# Antibody variants against PRTRC system protein C

The target is PRTRC system protein C from Lentisphaerota, possibly a single domain of it: MSSENTNTPAKRTFRFNGMVLDDPDPNMTPEKVLEFYTPLHAELNNSVIKGPSIGADGTKTYKIEVKIGDNN

The starting antibody Fv, numbered sequentially along each chain, is: VH: QVQLVQSGAEVKKPGASVKVSCKAFGYTFTNYYIHWVRQAPGQGLEWVGWIIPAIDFARYAQKFQGRVTMTRDTSISTAYMELSRLRSDDTAVYYCARKPVLGNPRPMSWGQGTMVTVSS VL: DIQMTQSPSSVSASVGDRVTIACQASQYILDLLNWYQQRPGKAPQLLIYAADNLESGVPSRFSGSGSGTDFTLTINSLQPEDFATYYCQQLIDAPYTFGGGTKLEIK

Predicted starting complex, target first:
Amino acid sequence: MSSENTNTPAKRTFRFNGMVLDDPDPNMTPEKVLEFYTPLHAELNNSVIKGPSIGADGTKTYKIEVKIGDNN
Amino acid sequence: QVQLVQSGAEVKKPGASVKVSCKAFGYTFTNYYIHWVRQAPGQGLEWVGWIIPAIDFARYAQKFQGRVTMTRDTSISTAYMELSRLRSDDTAVYYCARKPVLGNPRPMSWGQGTMVTVSS
Amino acid sequence: DIQMTQSPSSVSASVGDRVTIACQASQYILDLLNWYQQRPGKAPQLLIYAADNLESGVPSRFSGSGSGTDFTLTINSLQPEDFATYYCQQLIDAPYTFGGGTKLEIK
């Protein structure tokens, strides 16, 4: 009955400046995770998600980076 | 100095609810998660869930989903954990611990624990 | 859920000994593993975070190593105050599970 796709949550991590952000909900898109943290840390409003980098064990690492250059 | 002070011991009957408080001192309450962890007598540690006080958002271990509610009152820097429909195997010491919202994933301070005894 | 297996479940040692405690995760957890000390009747206290970083105020006789699934806590030159129970905890994915504990007893 069990399979990797349904019974093991997707393993992923979120990094900002080398720091780790906890995953609030494995079903959120990475973009929603960034929006989730924006009220807690204002510079994340001006950030984008890069990745994922895939580790040997399948772990996805997303990096949050401050945008370079100004859209406004 | 950082300190988390929890409410006193509780004795409850099966089917009742309990609400444990955790008051924070010495830091900006809204900058940290509050994790809740329990320990049955003579047993190991079990993660119950966490709350982000700043946004009133909580995540629970599936085992407790539907029976646990984590809340907070930011005006008094206090987190709460309420566990309903208590059973005898909910007898445990319940701890709160803070963890930075940004940073290495470590609890930095623990409360003293609240003993909850569920007996018929 | 990620299972955390500690070994041994207990160990007897003398003051001055070197003790090694192992923790194994059922899935890769990168370096996202904490070690805690718990003295009888007290709350757990953080010793090591992110596998090998010593928490402020923790004596340097404590050290951690490992990544992926296999992790080790080492206590060099054991002191009387080190007789306690030790727990590992993974912090990669909720529920943030703990190992079963290792009770360190005086010989």
């Amino acid at each position: 009955m069990s399979s990797e796709n349904t019974n093991t949550p997707a393993k992923r991590t979120f990094r900002f400046n080398g720091m780790v952000l906890d995953d609030p909900d494995p079903n959120m898109t990475p973009e929603k995770v960034l929006e989730f943290y924006t009220p807690l840390h204002a510079e994340l409003n001006n950030s984008v998600i890069k990745g994922p980098s895939i580790g040997a064990d399948g772990t996805k690492t997303y990096k949050i980076e401050v945008k370079i250059g100004d859209n406004n | 100095q950082v300190q988390l002070v929890q409410s006193g011991a509780e004795v409850k009957k099966p089917g009742a609810s309990v609400k444990v408080s955790c008051k924070a001192f010495g830091y900006t309450f809204t900058n940290y998660y509050i994790h809740w962890v329990r320990q049955a007598p003579g047993q190991g540690l079990e993660w119950v869930g966490w709350i982000i006080p700043a946004i009133d958002f909580a995540r629970y271990a599936q085992k407790f989903q539907g029976r646990v509610t984590m809340t907070r009152d930011t005006s008094i820097s206090t987190a709460y954990m309420e566990l309903s429909r208590l059973r005898s195997d909910d007898t445990a010491v319940y701890y709160c611990a803070r963890k930075p919202v940004l940073g290495n994933p470590r609890p930095m301070s623990w409360g003293q624990g609240t003993m909850v005894t569920v007996s018929s | 859920d990620i299972q955390m297996t500690q070994s041994p479940s207990s160990v007897s040692a003398s003051v001055g000994d070197r003790v090694t405690i192992a923790c194994q995760a059922s899935q890769y957890i990168l370096d996202l593993l904490n070690w805690y000390q718990q003295r009888p009747g007290k709350a757990p206290q953080l010793l090591i975070y992110a596998a090998d970083n010593l928490e402020s105020g923790v004596p340097s006789r404590f050290s951690g190593s490992g990544s992926g699934t296999d992790f080790t806590l080492t206590i060099n030159s054991l002191q009387p105050e080190d007789f306690a129970t030790y727990y590992c905890q993974q912090l990669i994915d909720a529920p943030y599970t703990f190992g079963g504990g290792t009770k360190l007893e005086i010989k």

All structures and binding effects described here are predicted by computation rather than measured in a laboratory.

## Light-chain CDR1 and heavy-chain CDR2 and CDR3

Is light-chain p.Tyr28Phe tolerated without loss of affinity?

Result: Yes, predicted affinity is about unchanged, and the starting design remains the baseline, the best design so far. Either ring rests against target Asp57, which suggests that the hydroxyl adds little at this CDR1 position.

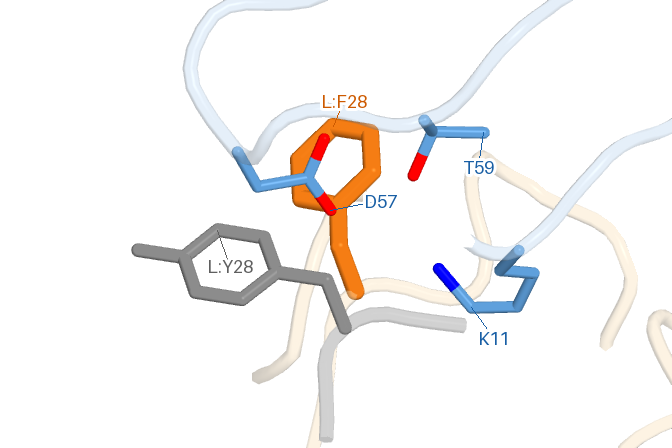
Light-chain p.Tyr28Phe, with the old side chain in gray, the new one in orange, and target Lys11, Asp57 and Thr59 in blue. Only one of the repeated predictions is pictured each time, with dashes for its possible hydrogen bonds; the description keeps to bonds found in a majority of the models.

How does heavy-chain p.Phe57Tyr fare compared with the baseline?

Result: It is predicted to fare better and becomes the baseline. The CDR2 ring still lies against target Pro24 and Phe36, and tyrosine adds a hydrogen bond to the Pro24 backbone. The gain probably comes from adding a polar anchor while preserving the aromatic packing.

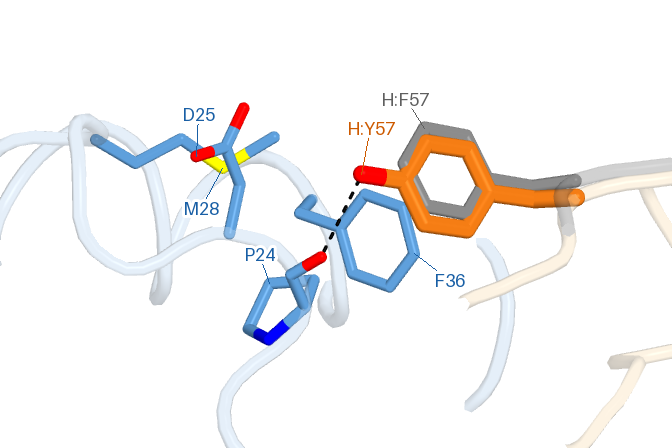
Heavy-chain p.Phe57Tyr beside target Pro24, Asp25, Met28 and Phe36.

What is the binding verdict on heavy-chain p.Leu102Phe?

Result: Favorable, with stronger predicted binding, so the change is carried forward. In CDR3, leucine contacts target Phe16, Met19, Leu21, His41 and Glu43, and its backbone hydrogen-bonds to His41. Phenylalanine gives up that bond and Glu43 but also reaches target Tyr37, Leu40 and Leu44. The larger ring seems to fill this mostly hydrophobic pocket better, although heavy-chain Ile55 and Val101 lose touch with target Leu40 and His41, respectively.

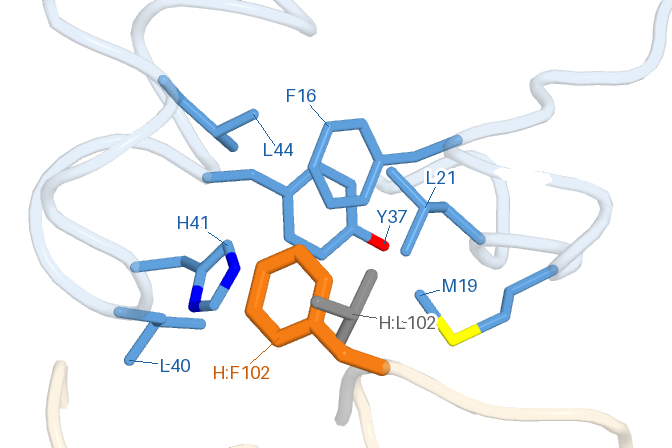
Heavy-chain p.Leu102Phe among target Phe16, Met19, Leu21, Tyr37, Leu40, His41 and Leu44.

## Around target Val20 and Asp22

Is light-chain p.Leu32Arg a good or a bad idea for binding?

Result: A bad idea, as predicted binding drops, and the baseline stays. Both side chains touch target Val20, a nonpolar partner that may suit a charged group poorly. Elsewhere, heavy-chain Trp50 loses its packing and hydrogen bond with target Asp22. A new bond from heavy-chain Arg59 to the target Pro24 backbone apparently does not compensate.

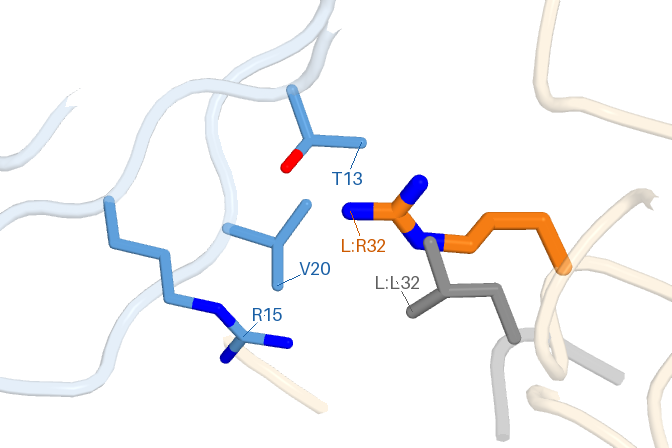
Light-chain p.Leu32Arg near target Thr13, Arg15 and Val20.

Is light-chain p.Leu32Met tolerated without loss of affinity?

Result: Yes, modelled affinity is about the same, and the baseline keeps leucine. Methionine preserves the contact with target Val20 and extends to target Thr13, to no evident benefit. A nonpolar side chain of roughly this size appears sufficient.

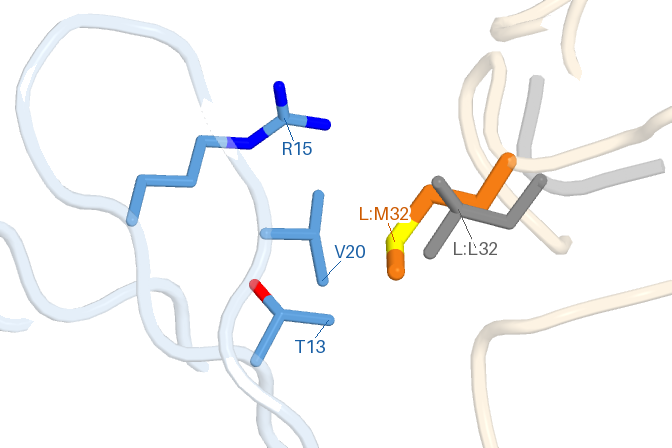
Light-chain p.Leu32Met near target Thr13, Arg15 and Val20.

How does the candidate with heavy-chain p.Tyr33His compare with the baseline?

Result: It fares far worse in the prediction and is set aside. This CDR1 tyrosine lies against target Asp22 and hydrogen-bonds to both the Asp22 backbone and target Tyr37. Histidine touches both residues but bonds only to the Asp22 side chain, and is probably too short to make the same bridge. Heavy-chain His35 gains a bond to target Asp22 while heavy-chain Trp50 loses its own, and heavy-chain Val101 and Phe102 part from target Tyr37.

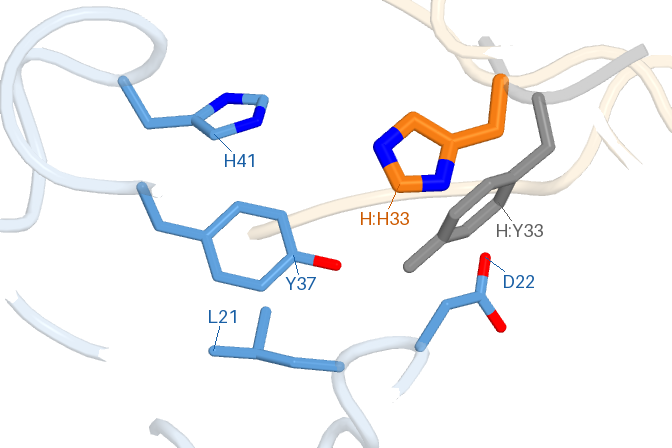
Heavy-chain p.Tyr33His with target Leu21, Asp22, Tyr37 and His41.

## The heavy-chain loops along the target's loop and helix

Is heavy-chain p.Tyr57Leu a good or a bad idea for binding?

Result: A bad idea, with a steep drop in predicted binding, so tyrosine stays. The candidate cannot be placed reliably on the target, leaving its contacts unknown. Leucine lacks both the flat ring that meets target Pro24 and Phe36 and the hydroxyl for bonding to the Pro24 backbone, a likely reason for the loss.

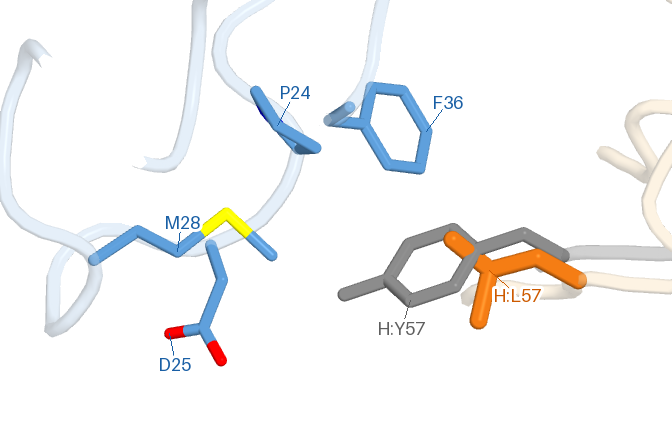
Heavy-chain p.Tyr57Leu with target Pro24, Asp25, Met28 and Phe36.

Is heavy-chain p.Gly103Tyr tolerated without loss of affinity?

Result: No, predicted affinity falls sharply, and glycine is retained. This CDR3 glycine only grazes target Met19, whereas tyrosine leans on target Asn17. Some packing is gained elsewhere, but heavy-chain Tyr33 loses its hydrogen bond to the target Asp22 backbone, and the light-chain Tyr28 backbone loses its bond to target Lys11. The loop may need glycine's small size or flexibility to seat the antibody.

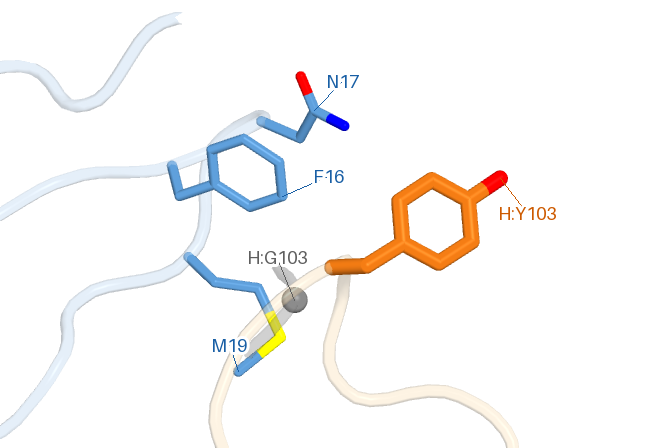
Heavy-chain p.Gly103Tyr near target Phe16, Asn17 and Met19, with the old binder laid onto the new pose.

How does heavy-chain p.Trp50Arg fare against the baseline?

Result: It is predicted to fare far worse and is dropped. The CDR2 tryptophan covers target Asp22 and Pro24 and hydrogen-bonds to Asp22. Arginine might seem a natural partner for aspartate, but no dependable bound arrangement emerges. A flexible, charged chain probably cannot replace the broad indole, especially as heavy-chain Lys99 already offers target Asp22 a salt bridge.

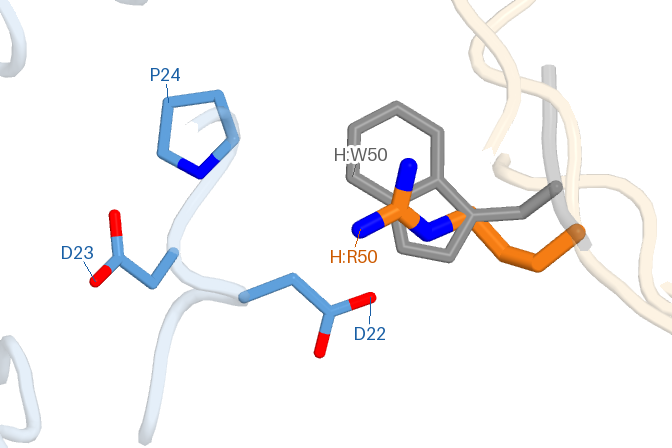
Heavy-chain p.Trp50Arg with target Asp22, Asp23 and Pro24.

What is the binding verdict on heavy-chain p.Val101Ile?

Result: Favorable, as computed binding strengthens, and this candidate becomes the baseline. In the previous baseline, this CDR3 valine touches target Tyr37, while isoleucine also reaches Leu40 on the same helix. Heavy-chain Ile55 regains target Leu40, and light-chain Tyr96 gains a hydrogen bond to target Asp22. The extra carbon plausibly tightens the fit while keeping the branched shape.

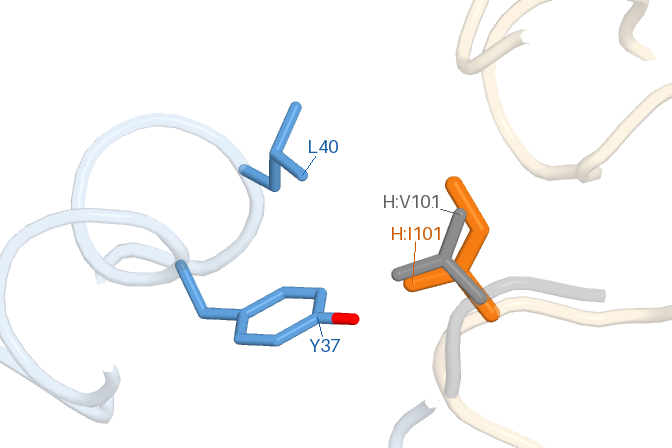
Heavy-chain p.Val101Ile beside target Tyr37 and Leu40.

Is heavy-chain p.Phe102Leu a good or a bad idea for binding?

Result: A bad idea, since predicted binding drops, and phenylalanine stays. Leucine keeps target Phe16, Leu21 and His41 and picks up Met19, but no longer reaches Tyr37, Leu40 or Leu44. This reversal supports the inference that the pocket prefers the larger ring, even with heavy-chain Ile101 alongside.

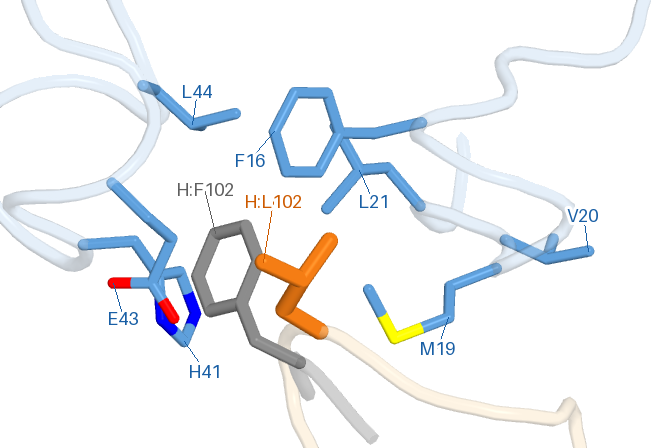
Heavy-chain p.Phe102Leu among target Phe16, Met19, Leu21, His41 and Leu44.

## Near target Asp57, Pro24 and Gly18

Is light-chain p.Tyr28Ala tolerated without loss of affinity?

Result: Yes, expected affinity holds about steady, and the baseline is unchanged. Like tyrosine, alanine touches target Asp57 and hydrogen-bonds through its own backbone to target Lys11. Neither interaction seems to require a ring.

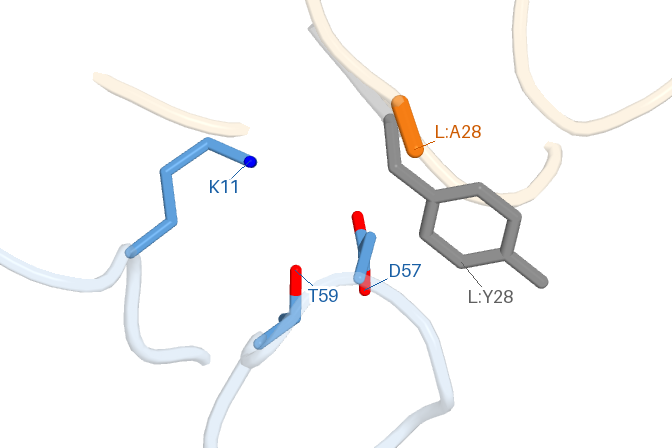
Light-chain p.Tyr28Ala near target Lys11, Asp57 and Thr59.

How does the candidate with heavy-chain p.Tyr57Val compare with the baseline?

Result: Its predicted binding is far worse, and it is not kept. Modelling gives no trustworthy complex to inspect. Valine is presumably too short to span target Pro24 and Phe36 as tyrosine does, and its side chain cannot hydrogen-bond. As with leucine, hydrophobicity alone appears insufficient.

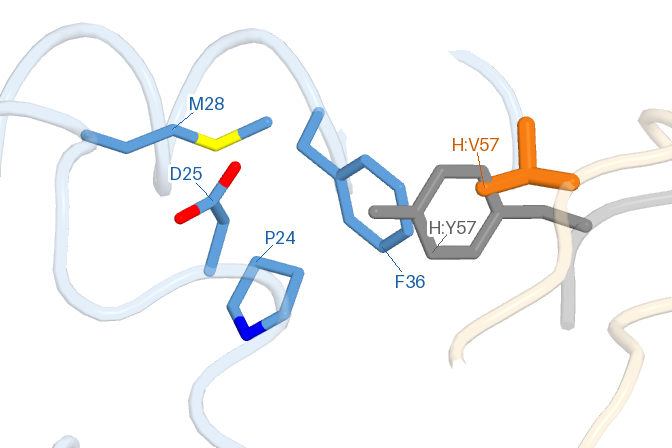
Heavy-chain p.Tyr57Val with target Pro24, Asp25, Met28 and Phe36.

What is the binding verdict on heavy-chain p.Tyr57Phe?

Result: Unfavorable, with weaker predicted binding, so tyrosine remains. The ring still meets target Pro24 and Phe36, but the hydrogen bond to the Pro24 backbone disappears. The loss is smaller than with leucine or valine, suggesting that the ring provides the basic fit and the hydroxyl adds to it.

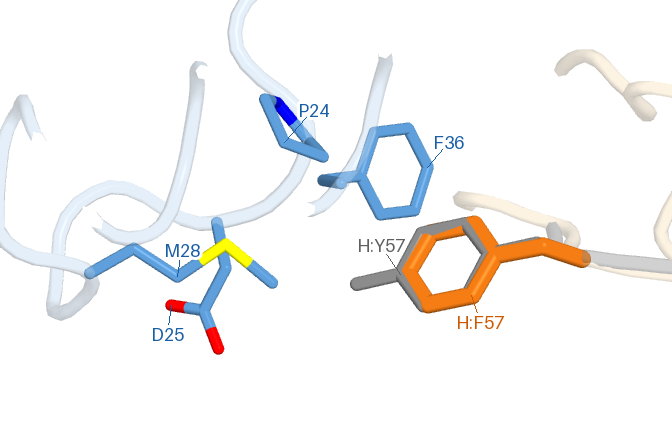
Heavy-chain p.Tyr57Phe beside target Pro24, Asp25, Met28 and Phe36.

Is heavy-chain p.Asn104Met a good or a bad idea for binding?

Result: A good idea, as predicted affinity rises, and the change joins the baseline. Asparagine just brushes target Met19 and methionine just brushes target Gly18, so direct contacts do not explain the gain. However, neighboring heavy-chain Gly103 forms a new backbone-to-backbone hydrogen bond with target Val20. Methionine may therefore act indirectly, through the shape of CDR3.

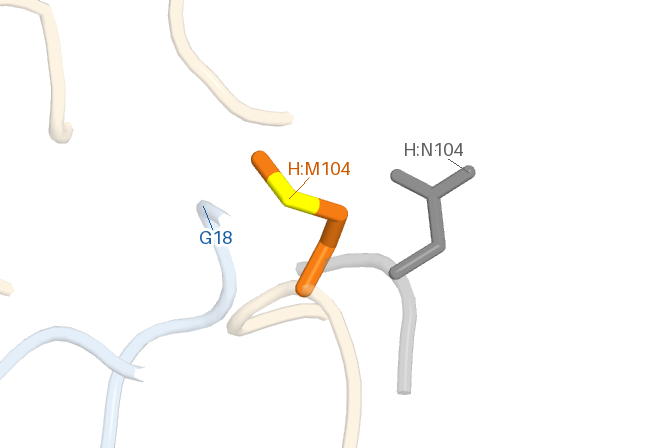
Heavy-chain p.Asn104Met near target Gly18.

## The interface as a whole

The best design combines heavy-chain p.Phe57Tyr, p.Val101Ile, p.Leu102Phe and p.Asn104Met with an unchanged light chain, and is predicted to bind far better than the start.

Its sequence is: VH: QVQLVQSGAEVKKPGASVKVSCKAFGYTFTNYYIHWVRQAPGQGLEWVGWIIPAIDYARYAQKFQGRVTMTRDTSISTAYMELSRLRSDDTAVYYCARKPIFGMPRPMSWGQGTMVTVSS VL: DIQMTQSPSSVSASVGDRVTIACQASQYILDLLNWYQQRPGKAPQLLIYAADNLESGVPSRFSGSGSGTDFTLTINSLQPEDFATYYCQQLIDAPYTFGGGTKLEIK

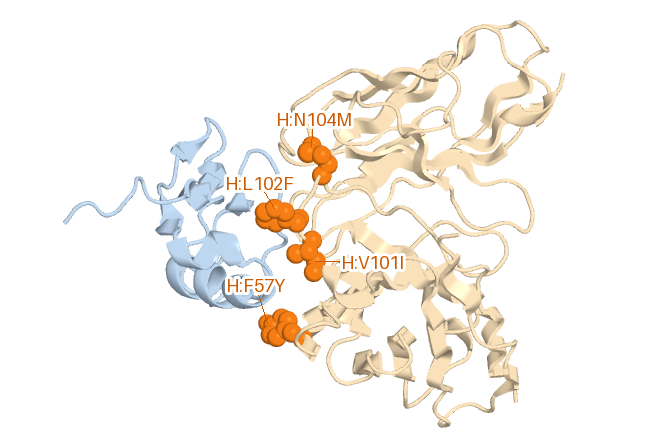
The whole final complex, with the target in pale blue, the antibody in pale orange, and side chains that differ from the start as orange spheres.

The predictions favor an interface carried by heavy-chain aromatics. Tyr33 bridges target Asp22 and Tyr37, Trp50 covers target Asp22 and Pro24, and Tyr57 combines packing against target Pro24 and Phe36 with a hydrogen bond to the target backbone. Heavy-chain Lys99 and light-chain Tyr96 complete the polar network around target Asp22, though neither is varied here.

In heavy-chain CDR3, the predictions favor isoleucine over valine at 101, against the target helix, and phenylalanine over leucine at 102. That ring's exact partners are less certain, as the final model shows only target Met19 and His41. Glycine at heavy-chain 103 and methionine at 104 appear to let the loop backbone meet target Val20.

Light-chain position 28 accepts large or small side chains, while light-chain 32 accepts leucine or methionine but disfavors arginine. The largest predicted losses come from replacing the aromatics at heavy-chain 33, 50 and 57 with smaller, charged or aliphatic residues, and from putting a bulky ring at heavy-chain 103, so these are the changes to avoid.